The target was a lipoprotein from Saprospira, possibly a single domain of it.

Target sequence: MINYFCLISCLLLCSASCGALETTDHSLGRIDSIQQPIKVKKLNPFIKDFRWNPKGSKGVQIWFGADKLYYLHSVHCLYMFPVIYTDNEAIMYWDAKMDCRYDAKFQDSFEGLTAPKVGDAFAKYTLIETNVISVEYYFPKWVSAYIESESTEDYTYFPDTFYYQMD

Starting minibinder sequence: MRIIFELSGEPLRVYQKNADRINSAVQNVVDTVDPDDDNDDAYLIPFTVVSDDDPDIVTEYEIIISFERRGGEKVAIVRILRLSN

The predicted pose of the binder on its target:
């Protein structure tokens, strides 16, 4: 085959020989809409083709789009936060509106602590290495209270470090 | 300019089912890019897919087109990211 798709066919065959079965095939279909290209004037190292993982691999996964940070709170609740990029930094803004199948978080107030409000700058993500993000939360006491209240030994909310692994 | 698709798993299957439209969208972007320019701009193309099995299931994706030098040649690298859960 003498076209630019030959490599793709080889990759698919290798994947099939490894025995991986996709469980989401029922969602496959045809493109419904396709938007105009969005030019990013500066290479955006936050935008990868997969997810950033918390330290230790248990907890919230995140990924970045042109103007949103995607925050996977659970398999049924994906939060989409506005994000603004500057150099090696990304500022996430608090927006309680989510693409969730159930109500928003059941608890987000703690007595005596200032909670984030819609429109607040909530977190700054900094690329400290090509594949390492450090996170600074602008509501550190509220975040600590949330982590203590909601995190478990198997799942951590609001990690302070994210890693990107290729493949 | 040479175009390289770095796809596997679900992104690859989405591409294979929609190759004509994805190829056209990618080519339109690549045609606007100077192969001799050293800019580091990238392009994002959001798109949606409606399930063949259930028209109420809509999945959001994003084509990511970036450019790099490989062996002195500027190449376009194409990836696809699933945005929705």
């Amino acid at each position: 085959m003498i076209n630019y798709f030959c490599l793709i066919s080889c990759l698919l065959l290798c994947s099939a020989s490894c025995g991986a079965l996709e469980t989401t095939d029922h969602s496959l279909g045809r493109i419904d809409s396709i938007q105009q290209p969005i030019k990013v004037k500066k290479l955006n190292p936050f935008i990868k083709d997969f997810r950033w993982n918390p330290k230790g691999s248990k907890g919230v996964q995140i990924w970045f789009g042109a103007d949103k940070l995607y925050y996977l709170h659970s398999v049924h609740c994906l939060y989409m936060f506005p994000v603004i990029y500057t150099d090696n930094e990304a500022i996430m803004y608090w927006d309680a509106k989510m693409d969730c199948r159930y109500d928003a978080k059941f608890q987000d107030s703690f007595e005596g602590l200032t909670a984030p409000k819609v429109g607040d700058a909530f977190a700054k993500y900094t690329l400290i290495e090509t594949n390492v993000i450090s996170v600074e939360y602008y509501f550190p006491k509220w975040v600590s209270a949330y982590i203590e209240s909601e995190s478990t030994e198997d799942y951590t909310y609001f990690p302070d470090t994210f890693y990107y692994q290729m493949d | 300019m040479r175009i390289i698709f770095e796809l596997s798993g679900e992104p690859l299957r989405v591409y294979q089912k929609n190759a004509d439209r994805i190829n056209s969208a990618v080519q339109n972007v690549v045609d606007t890019v100077d192969p001799d320019d050293d800019n580091d701009d990238a392009y994002l193309i959001p798109f949606t897919v409606v399930s063949d099995d259930d028209p109420d299931i809509v999945t959001e994706y994003e084509i990511i087109i970036s450019f790099e030098r490989r062996g002195g040649e500027k190449v376009a690298i194409v990836r696809i990211l699933r945005l929705s859960n």

All structures and all changes in binding described here were predicted by computation, and none was checked by measurement.

In step 1, the N18F+Y43H+E62D variant was predicted to be impaired in binding. No reliable pose was obtained. In the starting design, Asn18 of the binder's first helix had hydrogen-bonded to the backbone of target Gly29 and Ile31, which a phenylalanine side chain cannot do. Binder Tyr43, in strand 2, had rested against target Lys39, while Glu62 had only grazed the target. The contributions could not be separated, and the starting design remained the template, the best design so far, on which each step was built.

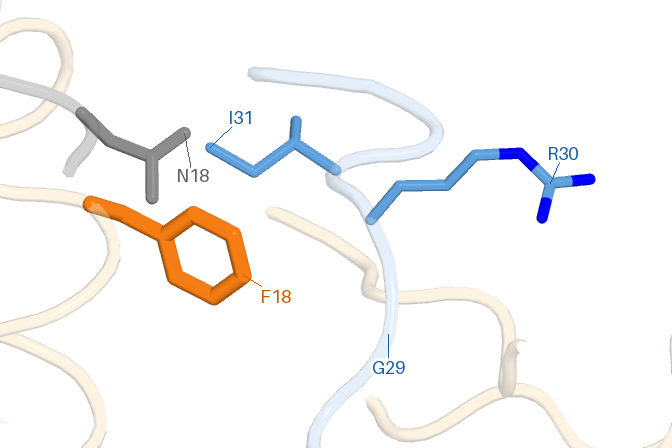
N18F beside target Gly29, Arg30 and Ile31, with the old side chain in gray, the new one in orange and target residues in blue. In every panel, a dashed line is a polar contact in that particular model; the discussion ignores those that don't recur across predictions.

With L12V+F47D in the sequence in step 2, predicted affinity was far lower, and the complex could not be modelled with confidence. Binder Leu12 had made no consistent contact, but Phe47, in strand 2, had packed against target Ile31 and Ile34. A small, charged aspartate probably suited this hydrophobic patch poorly, although the accompanying mutation left the cause open.

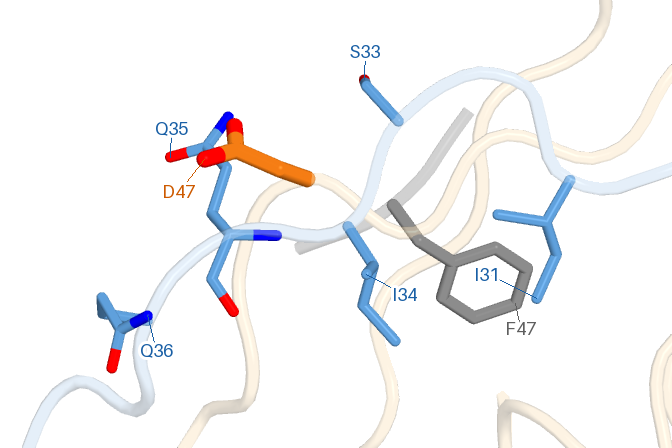
F47D overlaid on the template pose, near target Ile31, Ser33 and Ile34.

In step 3, binding of R13H+Q16W+R79N was expected to stay about level with the template. In the binder's first helix, position 13 exchanged a salt bridge to target Asp25 for packing against target Leu28, and Trp16 only brushed the target. Binder position 79 lost its contact with target Asp49. The pose shifted, gaining a backbone hydrogen bond to target Lys42 and losing those to His26 and Leu28. These changes may have offset each other, and the mutations were not kept.

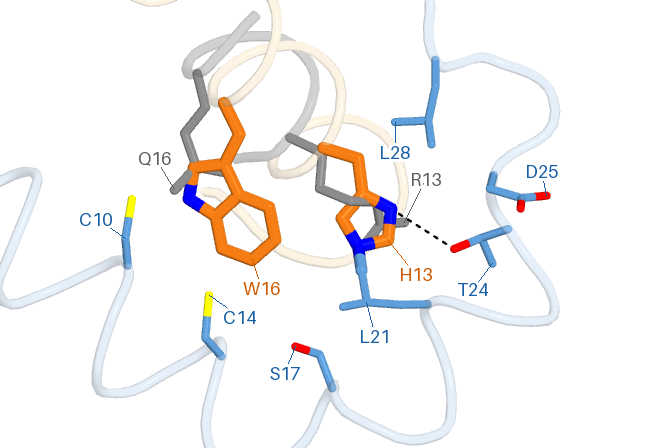
R13H+Q16W with target residues including Cys10, Ser17, Asp25 and Leu28.

The binder bearing K17A+S84F, in step 4, was predicted to hold the target about as well as the template did. Shortening binder Lys17 removed most of its contact with target Gly29 and Arg30, and the salt bridge to target Asp25 also disappeared. In binder strand 4, the larger Phe84 reached target Leu78, Met80 and Asp99, perhaps compensating. The template was unchanged.

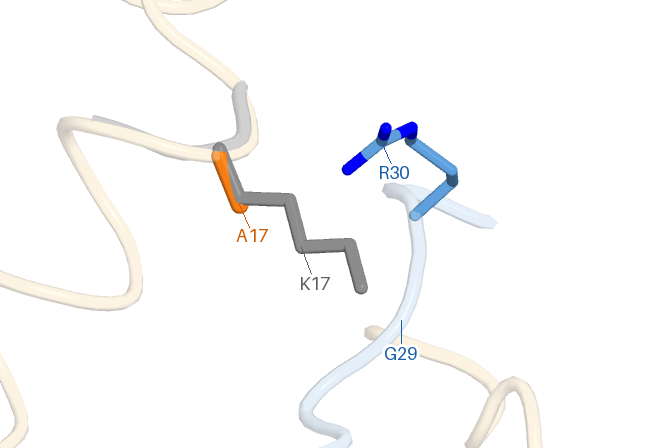
K17A beside target Gly29 and Arg30, with the template overlaid on the variant's pose.

After A25K+R82L in step 5, predicted binding deteriorated sharply, leaving no dependable pose. Binder Ala25, in the first helix, had lain just within reach of target Ile34, where a long, charged lysine might have been hard to accommodate. Binder Arg82, in strand 4, had only skimmed target Ser27 and Trp63. Such light contacts did not by themselves explain so large a decline.

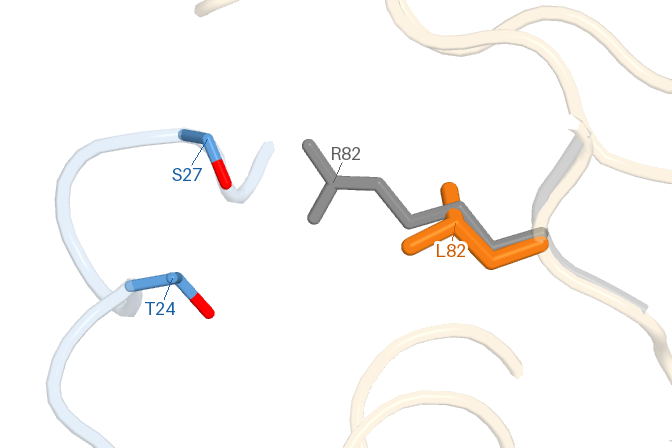
R82L overlaid on the template pose, near target Thr24 and Ser27.

With E62V+I80L+L81G in place in step 6, the target was predicted to be engaged about as well as by the template. None of the new residues made steady contact, and binder position 81 no longer packed against target Asp49. The pose moved, shedding contacts with target Asp25, Ala66 and Tyr70 while adding one with Val40. The original side chains appeared dispensable, but their replacements offered no advantage and were not adopted.

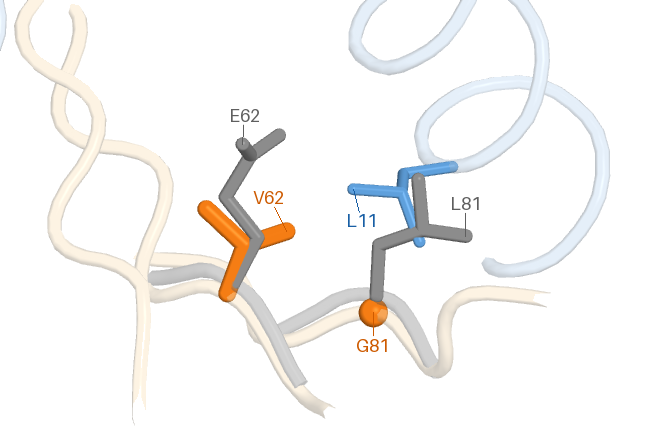
L81G and E62V with target Leu11, the template overlaid on the variant's pose.

In step 7, the R21E+L44E variant was essentially unchanged in predicted binding. Binder position 21 lost its hydrogen bond to the backbone of target Ile31, and the pose shifted, loosening strand 4's contacts. Binder Glu44 lost contact with target Ala66 but kept the packing on Val40 and the backbone pairing with Ile38. Since that pairing uses main-chain atoms, it plausibly tolerated a very different side chain. The template was retained.

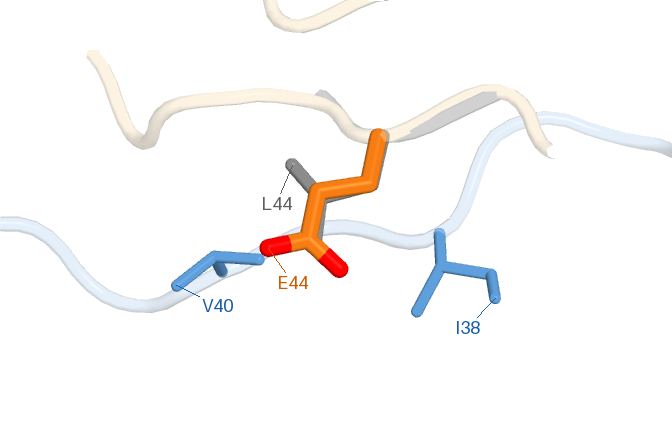
L44E beside target Ile38 and Val40, with the template overlaid on the variant's pose.

Once E10S+D41G was introduced in step 8, predicted affinity was higher. Binder position 10 made no steady contact before or after. Gly41, in the loop preceding binder strand 2, gave up the aspartate's salt bridge to target Lys39. Elsewhere, binder Asp53 gained a hydrogen bond to target His26, and binder Ile57 and Ile64 packed against target Ser27 and Leu43, respectively. A more flexible loop may have let the binder settle more closely, though neither mutation was tested alone. This variant became the template.

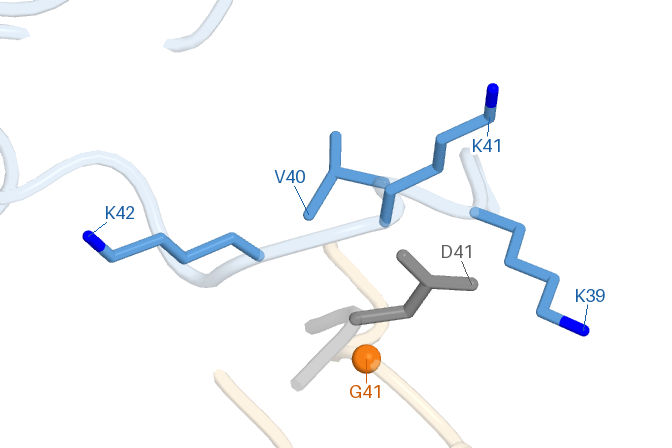
D41G beside target Lys39, Val40, Lys41 and Lys42.

In step 9, binding of the N39S variant was expected to remain level with the new template. This binder loop position made no lasting target contact as either asparagine or serine, consistent with the neutral result. Binder Asn85 gained packing against target Leu78 without evident benefit, and the mutation was not carried forward.

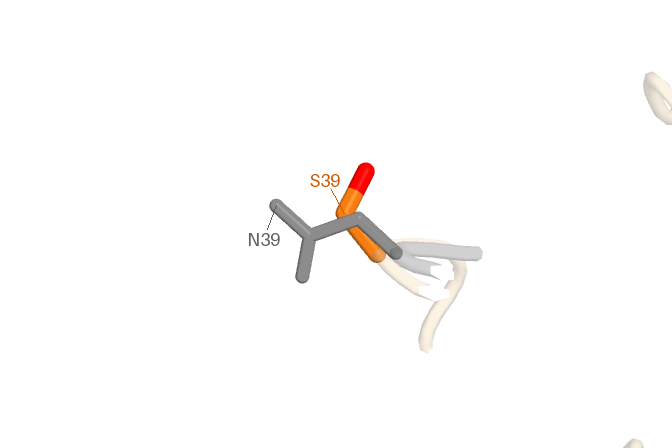
N39S, with no target residue close enough to be drawn.

The binder bearing R21I+F47R, in step 10, was predicted to hold the target far less well than the template did. No credible pose emerged. Both binder positions had contacted target Ile31, but the hydrogen bond from Arg21 had been lost without penalty in step 7. Suspicion therefore fell mainly on position 47, where a charged group again replaced the aromatic ring facing the target's isoleucines.

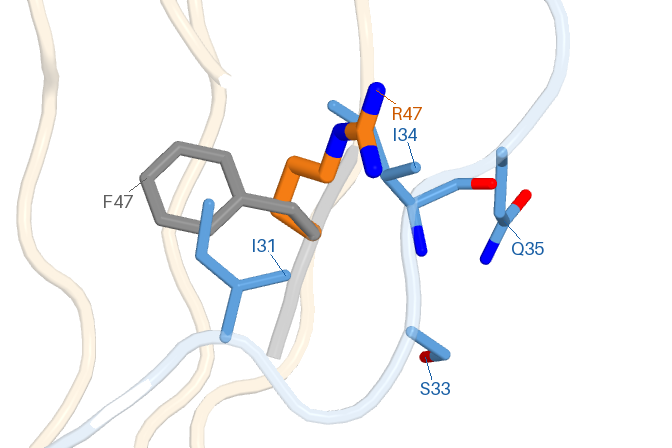
F47R overlaid on the template pose, near target Ile31, Ser33 and Ile34.

Following G41Q+Y43E in step 11, predicted binding deteriorated greatly, and the binder could not be placed reliably. Glutamine restored a side chain to the binder loop beside target Val40, Lys41 and Lys42. Glutamate removed the binder ring that had lain against target Lys39. An acid near lysine might seem favorable, but any such attraction was evidently insufficient in this pair.

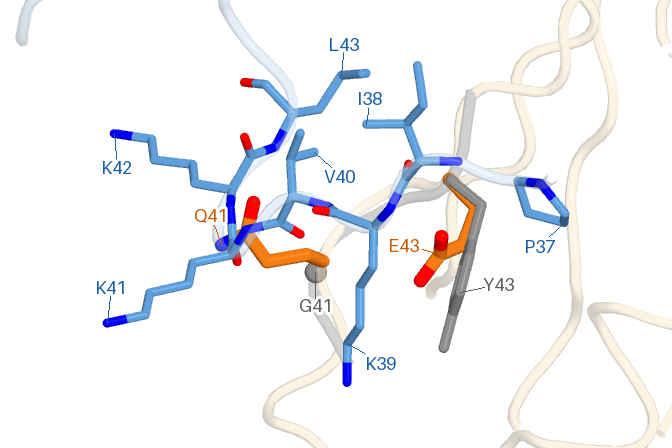
G41Q+Y43E overlaid on the template pose, along target Pro37 to Leu43.

With Y43V+V50Y+R82Y in place in step 12, the target was predicted to be engaged far more poorly than by the template. The model gave no trustworthy pose. Binder position 43 again lost its ring. Binder Val50, which had paired with the backbone of target Arg30 and packed against Asp32, became much bulkier, and binder Arg82 had supplied a hydrogen bond to target Ser27. Any of these changes could have contributed.

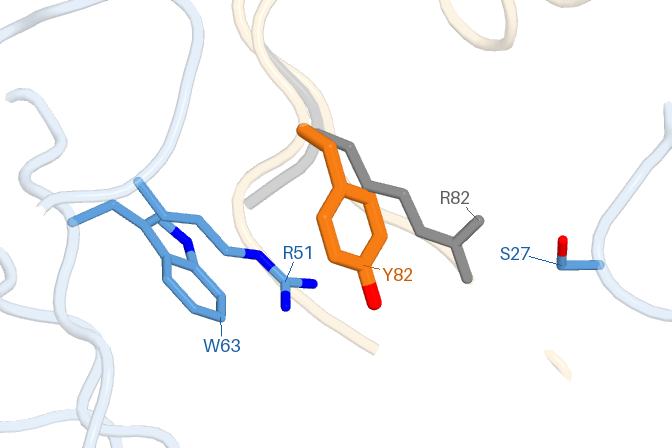
R82Y overlaid on the template pose, near target Ser27, Arg51 and Trp63.

In step 13, the Y43R variant was severely impaired in predicted binding. This single mutation was enough to abolish a well-defined pose. Arginine would have put a positive charge beside target Lys39, but repulsion could not explain the declines in variants carrying histidine, glutamate or valine here. Although those carried other mutations too, the simplest shared explanation was loss of the broad tyrosine ring lying along the lysine's aliphatic chain.

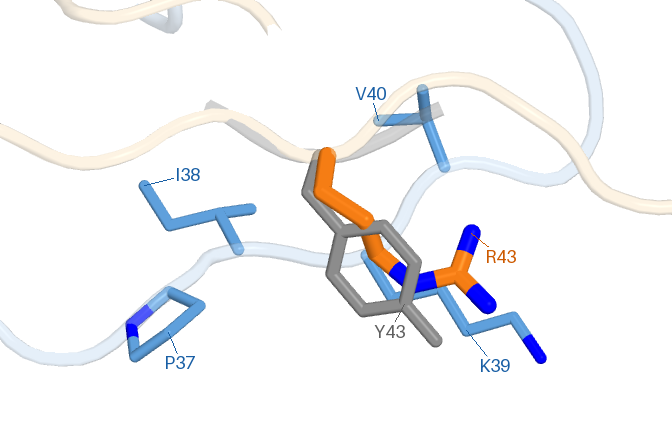
Y43R overlaid on the template pose, near target Pro37, Ile38, Lys39 and Val40.

With F47D alone in the sequence in step 14, predicted affinity was far lower. Again no pose could be trusted, so this mutation did not need L12V, its partner in step 2, to disrupt the modelled complex. Together with the arginine variant, the result suggested that target Ile31 and Ile34 needed a hydrophobic partner at binder position 47 and accepted neither charge.

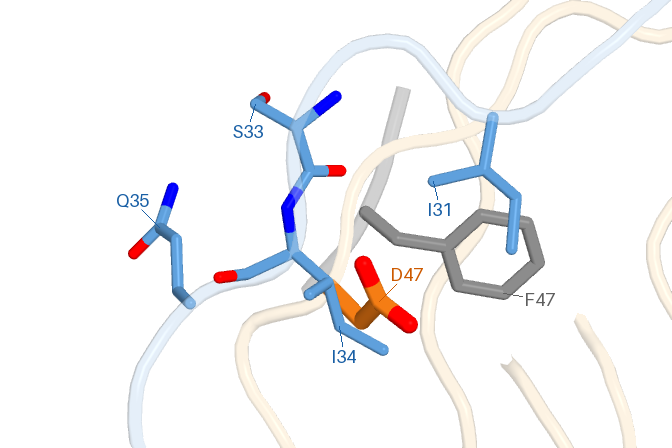
F47D overlaid on the template pose, near target Ile31, Ser33, Ile34 and Gln35.

In step 15, binding of I45L+V50N+S51D was expected to fall steeply relative to the template. No convincing pose was found. All the mutations lay in binder strand 2, where Ile45 had packed against target Ile34 and Pro37, Val50 had paired with target Arg30, and Ser51 had hydrogen-bonded to the backbone of target His26. Replacing β-branched residues may have weakened the strand, and aspartate is a poor partner for a backbone carbonyl, but no cause was isolated.

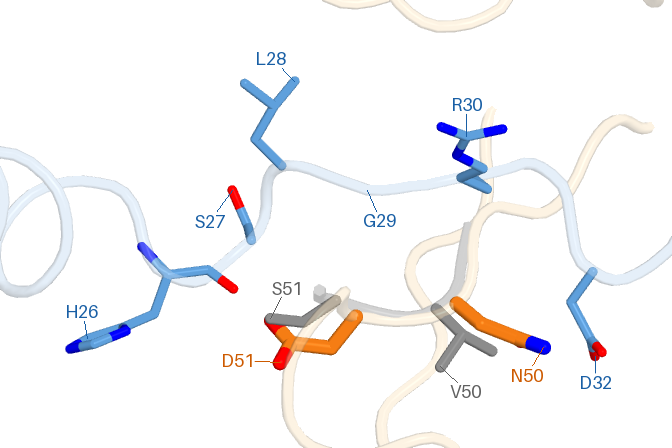
S51D and V50N overlaid on the template pose, near target His26 to Arg30 and Asp32.

The binder bearing A25K+A42V, in step 16, was predicted to hold the target much less well than the template did. Its pose was unresolved. Binder Ala42 had paired with the backbone of target Val40 and packed against Leu43, where valine may have been too bulky. A25K had also been present in the large decline of step 5, which implicated lysine near target Ile34 without proving it responsible.

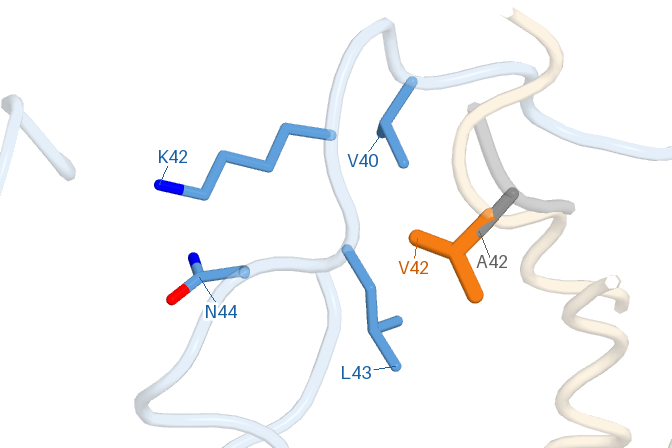
A42V overlaid on the template pose, near target Val40, Lys42 and Leu43.

After S8R+R13N+R82F in step 17, predicted binding improved. Binder loop position 8, previously without steady contact, formed a salt bridge to target Asp49 and a hydrogen bond to Tyr164. Binder Phe82 packed against target Trp63 and hydrogen-bonded to it through the backbone. These gains apparently outweighed the loss of binder Arg13's salt bridge to target Asp25 and of contacts with target His26 and Ser27. Credit could not be assigned to one mutation, particularly as leucine and tyrosine at position 82 had appeared in much poorer combinations. This variant became the template.

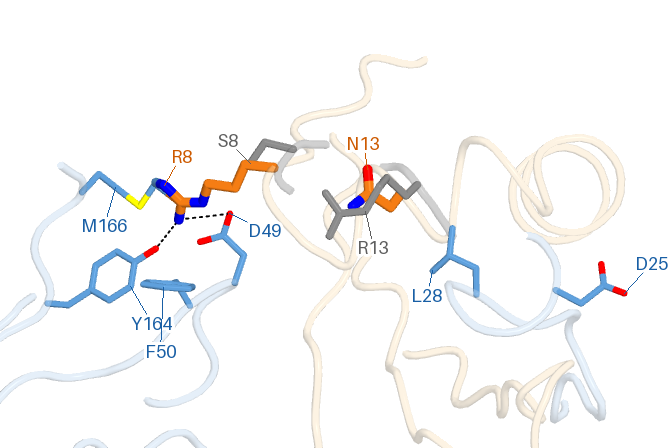
S8R and R13N with target residues including Asp25, Leu28, Asp49 and Tyr164.

With L81Q in place in step 18, the target was predicted to be engaged better than by the template. Leu81, in binder strand 4, had packed against target Asp49 and Trp63. Glutamine kept the Asp49 contact and added hydrogen bonds to the backbone of target Lys48 and Phe64. Its amide probably satisfied polar groups that neither leucine nor the glycine of step 6 could bond with. The mutation was kept.

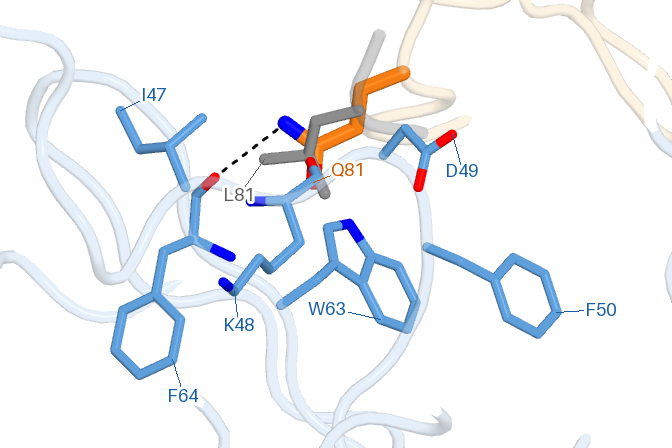
L81Q with target residues including Lys48, Asp49, Trp63 and Phe64.

The best design overall carried S8R+E10S+R13N+D41G+L81Q+R82F. It was predicted to bind far better than the starting design, with a confidently modelled interface.

Final sequence: MRIIFELRGSPLNVYQKNADRINSAVQNVVDTVDPDDDNDGAYLIPFTVVSDDDPDIVTEYEIIISFERRGGEKVAIVRIQFLSN

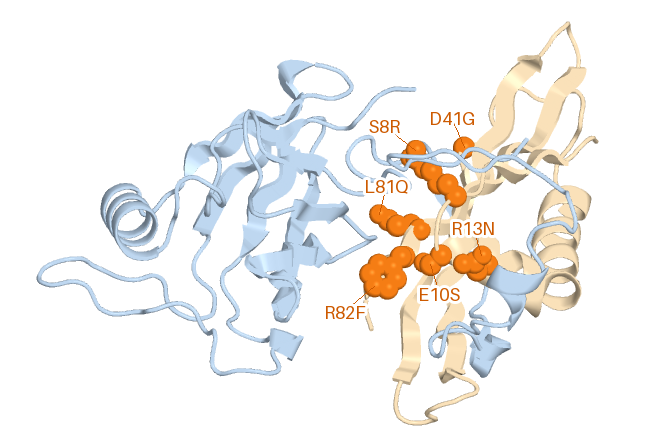
The final complex, with the target in pale blue, the binder in pale orange and side chains that differ from the start as orange spheres.

Taken together, the predictions favored a binder whose strand 2, with the adjoining loop residue 52, paired backbone to backbone along target Leu28 to Val40. The clearest side-chain preferences were tyrosine at binder position 43, against target Lys39, and phenylalanine at 47, against target Ile31 and Ile34. Less direct evidence supported keeping binder Ile45 and Val50, small residues at 25 and 42, and Asn18 for hydrogen bonding to the target backbone.

At a second patch, the predictions favored glutamine at binder position 81, bonding to the backbone of target Lys48 and Phe64. Arginine at binder position 8, which reached target Asp49 and Asp167 in the final model, phenylalanine at 82 against target Trp63, and glycine at 41 were favored only as parts of combinations. The salt bridges to target Asp25 and Lys39 appeared expendable. The changes to avoid were a charge at binder position 47, replacement of Tyr43 and, more tentatively, added bulk at 25 or 42.